# Side-chain replacements in an antibody against a RelE/ParE toxin

The starting design is an antibody Fv whose heavy chain (HC) does most of the gripping, with the light chain (LC) at the edge of the site. Its target is a type II toxin-antitoxin RelE/ParE family toxin from Lactobacillales, possibly a single domain.

Target sequence: MEYEFELTEKANNDIEGILYYLSKELMTPKSATHFMDALMKGFNRICTFPESGEVLDNKFVLTDMIRRVLVGRYVIYYLIMKRQKRILILRVSHELRDVRNILQHTKFNIEESSSMLLV

Starting design: VH: DVQLVESGGGLVQPGGSRKLSCAASGFLFQFYPMHWVRQAPEMGLEWVAYINALGNSKYYGDTVKGRFTISRDNPKNTLFLQMTSLRSEDTAMYYCARRLDTDSIARKGFGYWGQGTSVTVSS VL: NIMLTQSPSSLAVSAGERVTMSCKSTQSVFDSADQKNFLAWYQQKPGQSPKLLIYWASTRHSGVPDRFTGSGSGTDFTLTINSVQPEDLAVYYCHQYVSGNTFGGGTKLEIK

Co-folded model of the target and the binder:
Amino acid sequence: MEYEFELTEKANNDIEGILYYLSKELMTPKSATHFMDALMKGFNRICTFPESGEVLDNKFVLTDMIRRVLVGRYVIYYLIMKRQKRILILRVSHELRDVRNILQHTKFNIEESSSMLLV
Amino acid sequence: DVQLVESGGGLVQPGGSRKLSCAASGFLFQFYPMHWVRQAPEMGLEWVAYINALGNSKYYGDTVKGRFTISRDNPKNTLFLQMTSLRSEDTAMYYCARRLDTDSIARKGFGYWGQGTSVTVSS
Amino acid sequence: NIMLTQSPSSLAVSAGERVTMSCKSTQSVFDSADQKNFLAWYQQKPGQSPKLLIYWASTRHSGVPDRFTGSGSGTDFTLTINSVQPEDLAVYYCHQYVSGNTFGGGTKLEIK
Repeated sequence: MEYEFELTEKANNDIEGILYYLSKELMTPKSATHFMDALMKGFNRICTFPESGEVLDNKFVLTDMIRRVLVGRYVIYYLIMKRQKRILILRVSHELRDVRNILQHTKFNIEESSSMLLV
Repeated sequence: DVQLVESGGGLVQPGGSRKLSCAASGFLFQFYPMHWVRQAPEMGLEWVAYINALGNSKYYGDTVKGRFTISRDNPKNTLFLQMTSLRSEDTAMYYCARRLDTDSIARKGFGYWGQGTSVTVSS
Repeated sequence: NIMLTQSPSSLAVSAGERVTMSCKSTQSVFDSADQKNFLAWYQQKPGQSPKLLIYWASTRHSGVPDRFTGSGSGTDFTLTINSVQPEDLAVYYCHQYVSGNTFGGGTKLEIK
């Protein structure tokens, strides 16, 4: 009944990059732990209330509306896959990053016969 | 690189209990659903259990439902299988497994497997 | 519950020969939401863990030689090895993941 989230490869790489920055470049392992905990809580809230995130203008994608939520200083971009009861986590980025650059660099390989087509 | 290492197997008497562990590394374990799959000697594969990344959704195969409990400790990157009321037919190699990452919406197969830990239920 | 039946249970061939093995399900493994057959093939060599060969019935996993070809749809699926190599000695399993998870009984391939 509840939604379950899934990371894309790009979202996974985003998170690993943030963790590397927090643990290695800022020398604060507690910041990395707090980030991971906050992110998991954010994912849990999205799975519980999928439509609570801000809907972005559809001009960035040709398919379902992308939503975003702020978690600390980071933004989670996601899609709701209603039929599958899945939340697809597309990207995780610092809140100051330009949304156009993030979404224009997000590509998905989906067969044309899929219910969702992203490029 | 993704690595999965099972442990905690061994010999156990019928009706006994055993807790298996799967140590995960090389990926963001807390964000991935995990599975247990077993293989009896000279038999095929049998899916045993599923747990989502959050740990709040669990499913079991019919043959183990009510006797086995899947769990996870995300801070320690560890997956568990608590087995109780063990029977001779539970004798198997137990694998933890994870699906491939997707660059699309559709789920893929089990791309990552551990080497397994053997459980023998014998009187 | 969806059951999978693999045939033959075992076979032996000479290196270089073409091998075909079957996996049949009691119900369709086609997922209408994602428009894919949720059917995978695994190779298990003696003493090793299973290794994913094919998912979505016909998509080769990265690093799998192109001699391995999956085909079929709905309830009838085939794994073909076009020119069998000595290292292909293994048991091959199909797996449906459209509704729960079920594995076939396996096809044991031996090389003469």

Every structure and binding outcome here is computed, not measured. Numbering runs sequentially along each chain, and residues without an HC or LC label belong to the target.

HC Phe31 sits in a hydrophobic pocket formed by Phe5, Leu7, Ile15, Met36, Leu39, Met40 and Phe43. Nearby, HC Leu28 rests on Ile15 and Glu16, HC Ala53 on Phe5, and HC Leu54 on Met40 and Asn44. Hydrogen bonds link HC Tyr32 to Asn12, HC Ser57 to Glu4, and LC Asp34 to Gln84. Each mutant is compared with the parent sequence, the best design so far.

## HC Phe31Tyr, Ser57Pro and Ile105Thr

Is this binder improved by these replacements?

Prediction: It appears not; binding worsens sharply, and no reliable pose emerges. Tyrosine brings a hydroxyl to the hydrophobic pocket, proline cannot donate a hydrogen bond to Glu4, and threonine offers Met81 less nonpolar surface. Any of these could contribute.

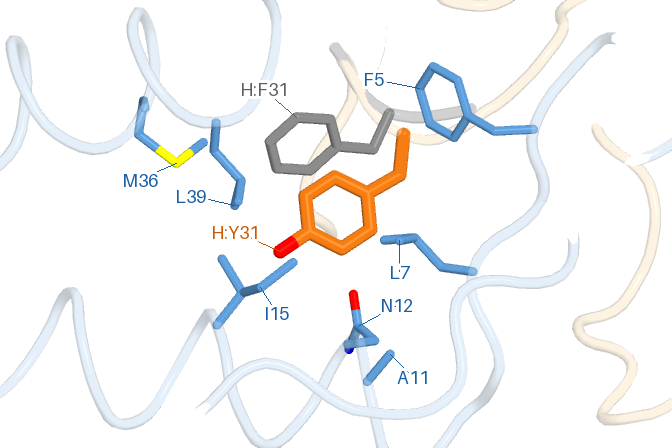
HC Phe31Tyr is overlaid on the parent's pose near Phe5, Leu7 and Met36, with the old side chain gray, the new one orange and target residues blue. Here and below, any dashes link polar atoms that lie close in one sampled model; a bond that most other predictions lack is treated as absent in the text.

## HC Asp101Val and LC Asp34Tyr

Does this mutant retain less affinity for the target than the parent sequence?

Prediction: No, it holds more. LC Tyr34 trades the aspartate's hydrogen bond for packing against Met81 and Gln84. HC Asp101 has no stable contact, while valine grazes Glu6 through Glu9, where shedding negative charge may help. HC Asp103 gains contacts with Lys10, although HC Ile105 loses its backbone hydrogen bond to Arg86. Both replacements are carried forward.

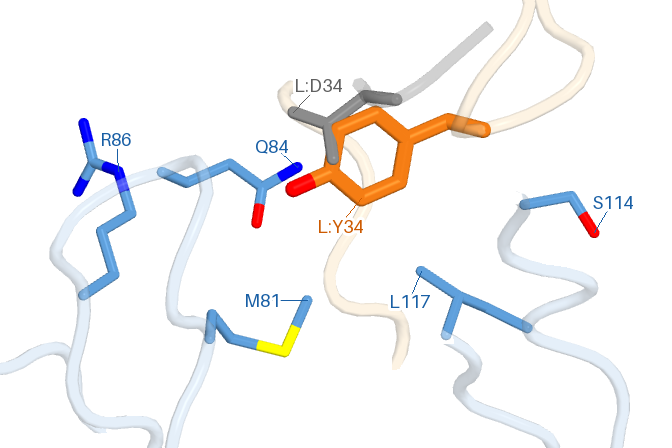
LC Asp34Tyr is shown with Met81, Gln84 and Arg86.

## HC Tyr32Leu and Ala53Lys

Do these replacements weaken binding?

Prediction: Yes, greatly, leaving no trustworthy pose. Leucine cannot reproduce HC Tyr32's hydrogen bond to Asn12, and lysine puts a long, charged side chain where a methyl group meets Phe5. Their separate effects are unknown.

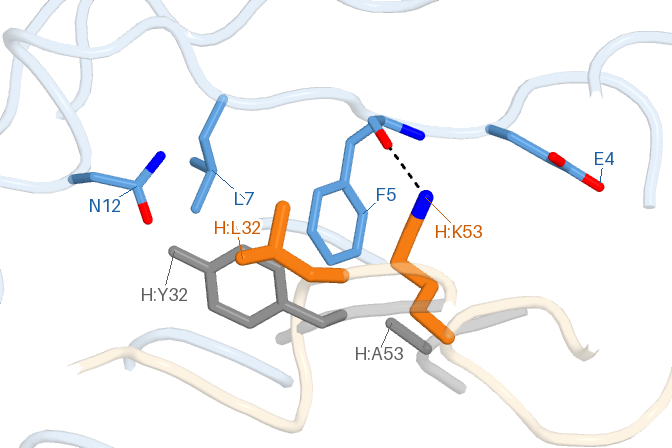
HC Ala53Lys and Tyr32Leu appear with Glu4, Phe5, Leu7 and Asn12.

## HC Ala53Leu and LC Ala33Phe

Is the binder improved by this pair?

Prediction: It appears not; binding is far worse, and the model cannot place the antibody with confidence. Both alanines lie next to the target, HC Ala53 against Phe5 and LC Ala33 just reaching Gln84, so either larger side chain may lack room.

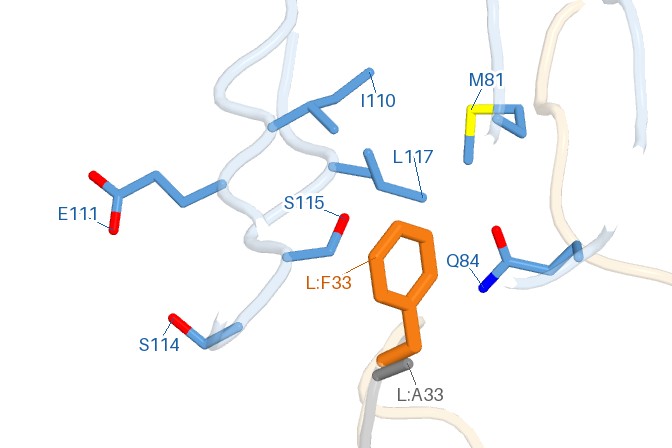
LC Ala33Phe is superposed on the parent's pose near Met81 and Gln84.

## HC Phe31Trp and Asp103Thr

Does this mutant retain less affinity than the parent sequence?

Prediction: Yes, much less. The pose shifts, and tryptophan keeps five pocket contacts but loses Phe5 and Leu7, suggesting a poorer fit for the larger ring. Threonine gives up the aspartate's salt bridge to Lys10 and hydrogen bonds to the Glu9 and Lys10 backbone, settling along Phe5 to Leu7 instead.

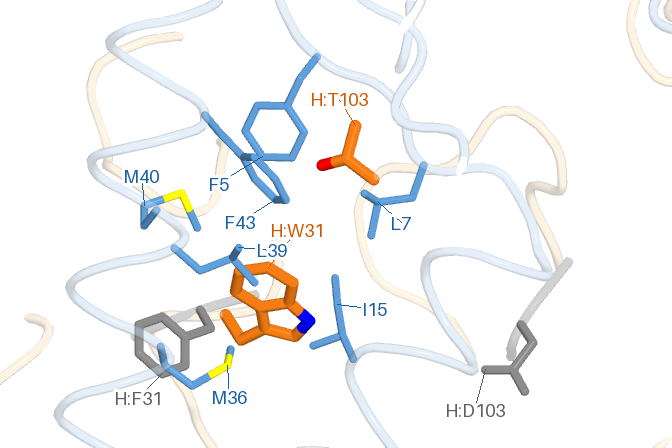
HC Phe31Trp and Asp103Thr are shown in superposed binders with Phe5, Leu7, Met36 and Phe43.

## HC Ser57Tyr and Asp103Trp

Does this pair weaken binding?

Prediction: Yes, severely, and no dependable pose is found. Bulky rings displace two small polar groups that hydrogen-bond to Glu4 and to the backbone of Glu9 and Lys10. Crowding and lost bonds are both plausible causes.

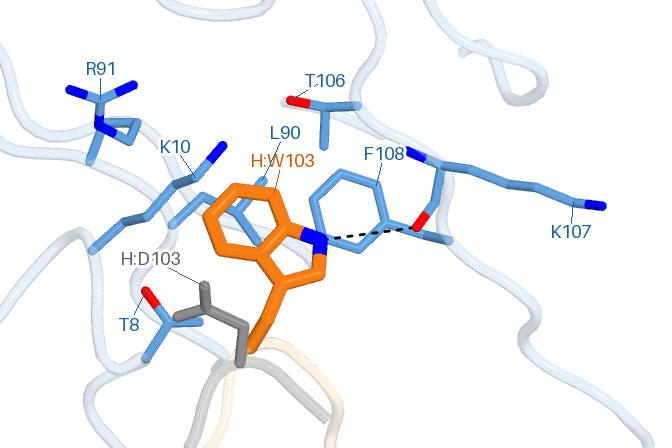
HC Asp103Trp is drawn with Thr8, Lys10 and Arg91.

## HC Leu28Phe, Leu54Phe and Asp103Val

Is the binder improved by these three changes?

Prediction: It appears not; binding worsens markedly. In a shifted pose, HC Phe28 adds contacts with Leu19 and Met36, and HC Phe54 with Phe43 and Cys47. Valine, however, loses the aspartate's polar bonds and only brushes Glu9. Broader hydrophobic contact does not guarantee a better design.

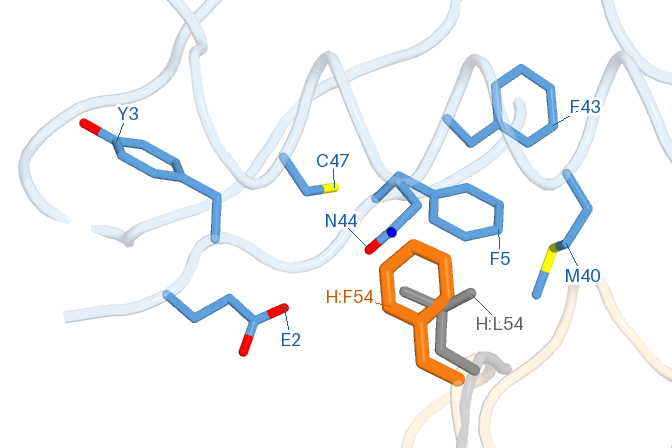
HC Leu54Phe appears with Phe5, Met40, Phe43, Asn44 and Cys47.

## HC Leu28Lys and Phe31Met

Does this mutant retain less affinity than the parent sequence?

Prediction: Yes, far less, with no convincing pose. Lysine could in principle pair with Glu16, but it replaces a leucine that covers Ile15. Flexible methionine may also fill the pocket less well than a flat, rigid ring.

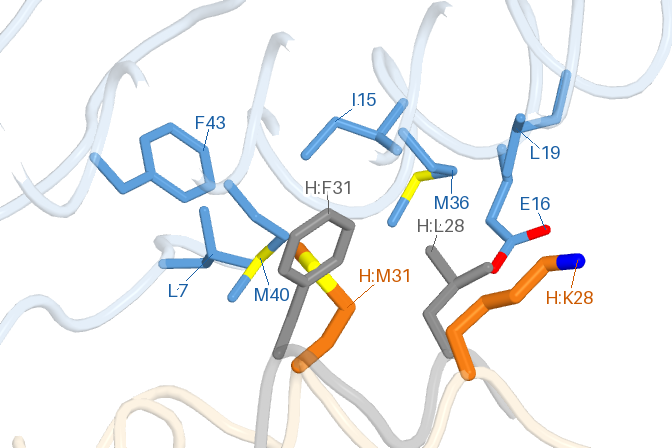
HC Phe31Met and Leu28Lys are shown with Ile15, Glu16, Met36 and Phe43.

## HC Tyr32Pro and LC Tyr34Val

Do these replacements weaken binding?

Prediction: No, binding looks about the same. The tyrosines' contacts with Leu7, Asn12, Met81 and Gln84 vanish, as does HC Asp103's salt bridge to Lys10. HC Tyr59 gains Val119 and HC Val101 packs against Glu9, which may compensate. Neither tyrosine seems indispensable, but the parent sequence stays.

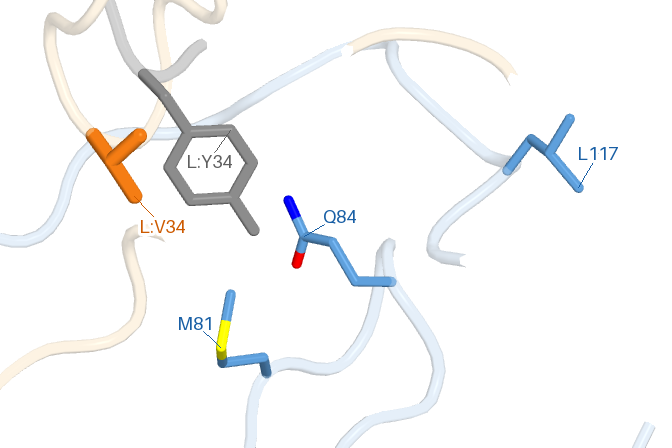
LC Tyr34Val is drawn with Met81, Gln84 and Leu117.

## HC Leu28Val and Ser57Arg

Is the binder improved by this combination?

Prediction: It appears not; binding worsens greatly. Valine keeps Ile15 and Glu16, adding Met36 and a backbone hydrogen bond to Asn12. Arginine turns serine's hydrogen bond into salt bridges with Glu2 and Glu4. These favorable-looking contacts do not explain the result.

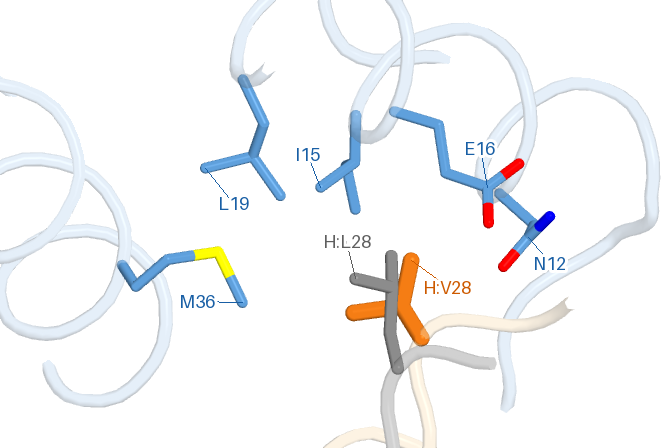
HC Leu28Val appears with Asn12, Ile15, Glu16 and Met36.

## HC Ser57Gly and LC Val29Leu

Does this mutant retain less affinity than the parent sequence?

Prediction: No, it holds more. Glycine surrenders the hydrogen bond and scarcely meets Glu4, while LC position 29 has no lasting target contact before or after. Elsewhere, HC Val101 and HC Asp103 pack against Glu9, and HC Ile105 regains its bond to Arg86. The benefit may come indirectly from how the loops settle. Both replacements are kept.

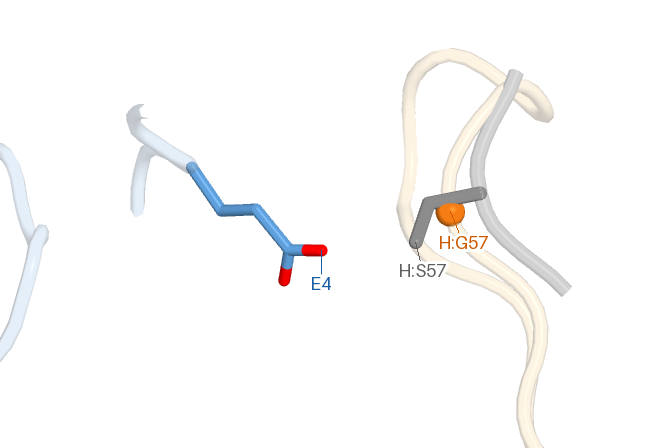
HC Ser57Gly is shown beside Glu4.

## HC Phe31Asp and LC Ser32Asp

Do these aspartates weaken binding?

Prediction: Yes, drastically, and no credible pose remains. LC Ser32 has no stable target contact to lose. The likelier cause is HC Asp31, which substitutes a small charged group for the ring filling the hydrophobic pocket.

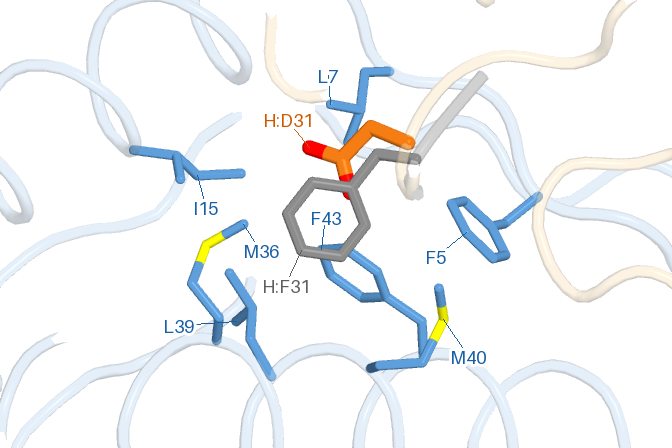
HC Phe31Asp is overlaid on the parent's pose among Phe5, Leu7, Ile15 and Phe43.

## HC Tyr32His and Arg107His

Is the binder improved by two histidines?

Prediction: It appears not; binding is much worse, in a different pose. HC position 32 leaves Leu7 and Asn12 for Glu16. HC position 107 abandons its hydrogen bond to the Val119 backbone for Lys10, Asn13 and Asp14. The new contacts seem a poor substitute for the original arrangement.

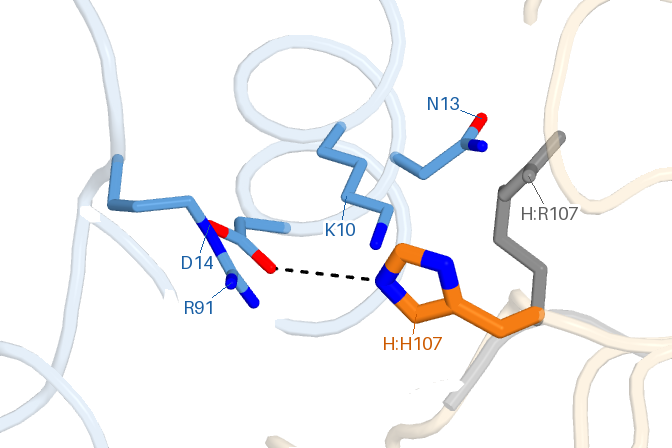
HC Arg107His is shown in superposed binders with Lys10, Asn13 and Asp14.

## HC Tyr32Lys, Asp103Asn and Gly109Pro

Does this mutant retain less affinity than the parent sequence?

Prediction: No, it holds more. Lysine loses the Leu7 contact but preserves the Asn12 hydrogen bond. Asparagine forfeits the Lys10 salt bridge yet keeps both backbone bonds, and it hydrogen-bonds to Glu9, which aspartate probably repels. HC position 109 stays off the target, though proline may stiffen the loop; neighboring HC Lys108 gains a salt bridge to Glu6. All three are carried forward, with their individual contributions unresolved.

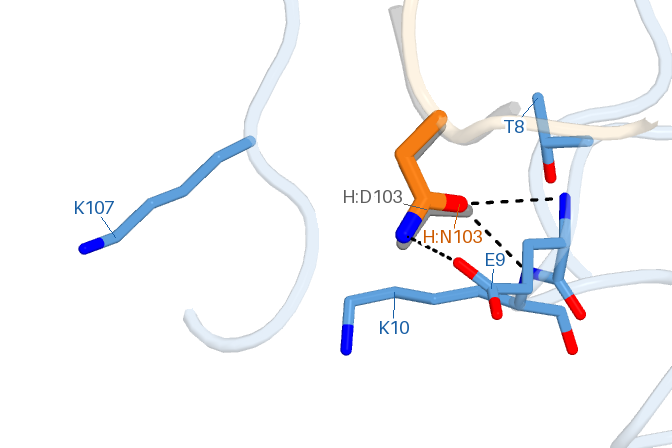
HC Asp103Asn appears with Thr8, Glu9 and Lys10.

## HC Phe27Leu and Ala53Trp

Do these replacements weaken binding?

Prediction: Yes, substantially. HC position 27 exchanges a faint touch on Glu16 for packing against Leu19. Tryptophan keeps Phe5 and reaches Met40 and Asn44, but HC Gln30 loses Met36 and Met40, and HC Phe31 loses Leu7. The large ring may push its neighbors out of place.

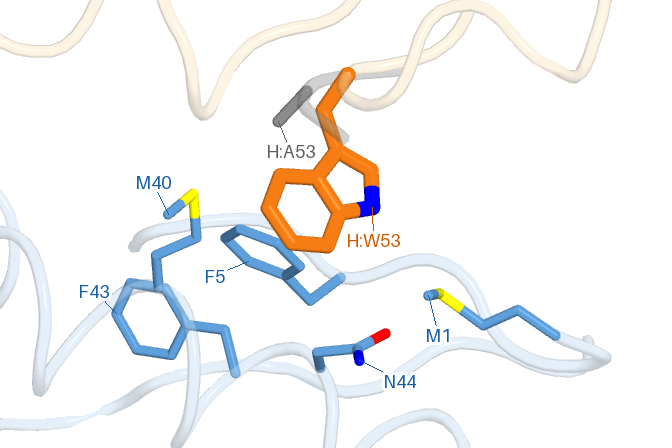
HC Ala53Trp is drawn with Phe5, Met40, Phe43 and Asn44.

## What the target wants

The best design combines HC Tyr32Lys, Ser57Gly, Asp101Val, Asp103Asn and Gly109Pro with LC Val29Leu and Asp34Tyr. It is predicted to bind far better than the start, through a confidently modelled interface.

Final design: VH: DVQLVESGGGLVQPGGSRKLSCAASGFLFQFKPMHWVRQAPEMGLEWVAYINALGNGKYYGDTVKGRFTISRDNPKNTLFLQMTSLRSEDTAMYYCARRLVTNSIARKPFGYWGQGTSVTVSS VL: NIMLTQSPSSLAVSAGERVTMSCKSTQSLFDSAYQKNFLAWYQQKPGQSPKLLIYWASTRHSGVPDRFTGSGSGTDFTLTINSVQPEDLAVYYCHQYVSGNTFGGGTKLEIK

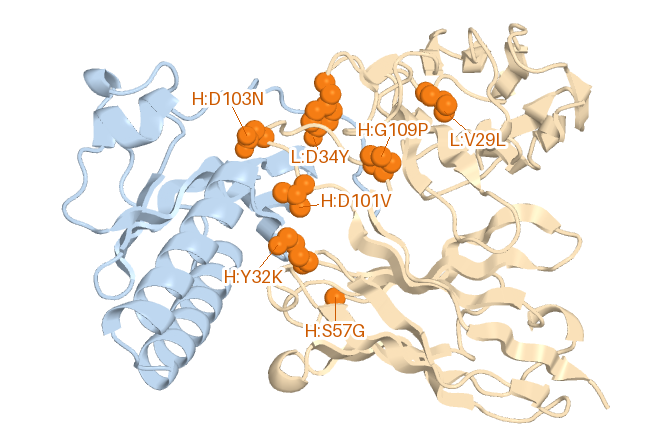
The final complex shows the target in pale blue, the binder in pale orange, and side chains that differ from the start as orange spheres.

Because replacements always come in groups, preferences at single positions are inferences. The predictions favor phenylalanine at HC 31 in the hydrophobic pocket, flanked by HC Leu28, Gln30 and Leu54, with a small alanine at HC 53 against Phe5. Every mutant that alters HC 28, 31 or 53 is predicted to fare far worse.

Around that core, the predictions favor a neutral hydrogen-bonding side chain at HC 103 beside Glu9, valine at HC 101, and glycine at HC 57 near Glu4. HC Ile105 supplies hydrophobic packing against Met81 and Leu88. Lysine at HC 32 and tyrosine at LC 34 suit the site, though both positions allow some variation. They argue against charge or extra bulk in the pocket, large side chains at HC 53 or 57, and replacements that sacrifice HC 103's hydrogen bonds to the Glu9 and Lys10 backbone.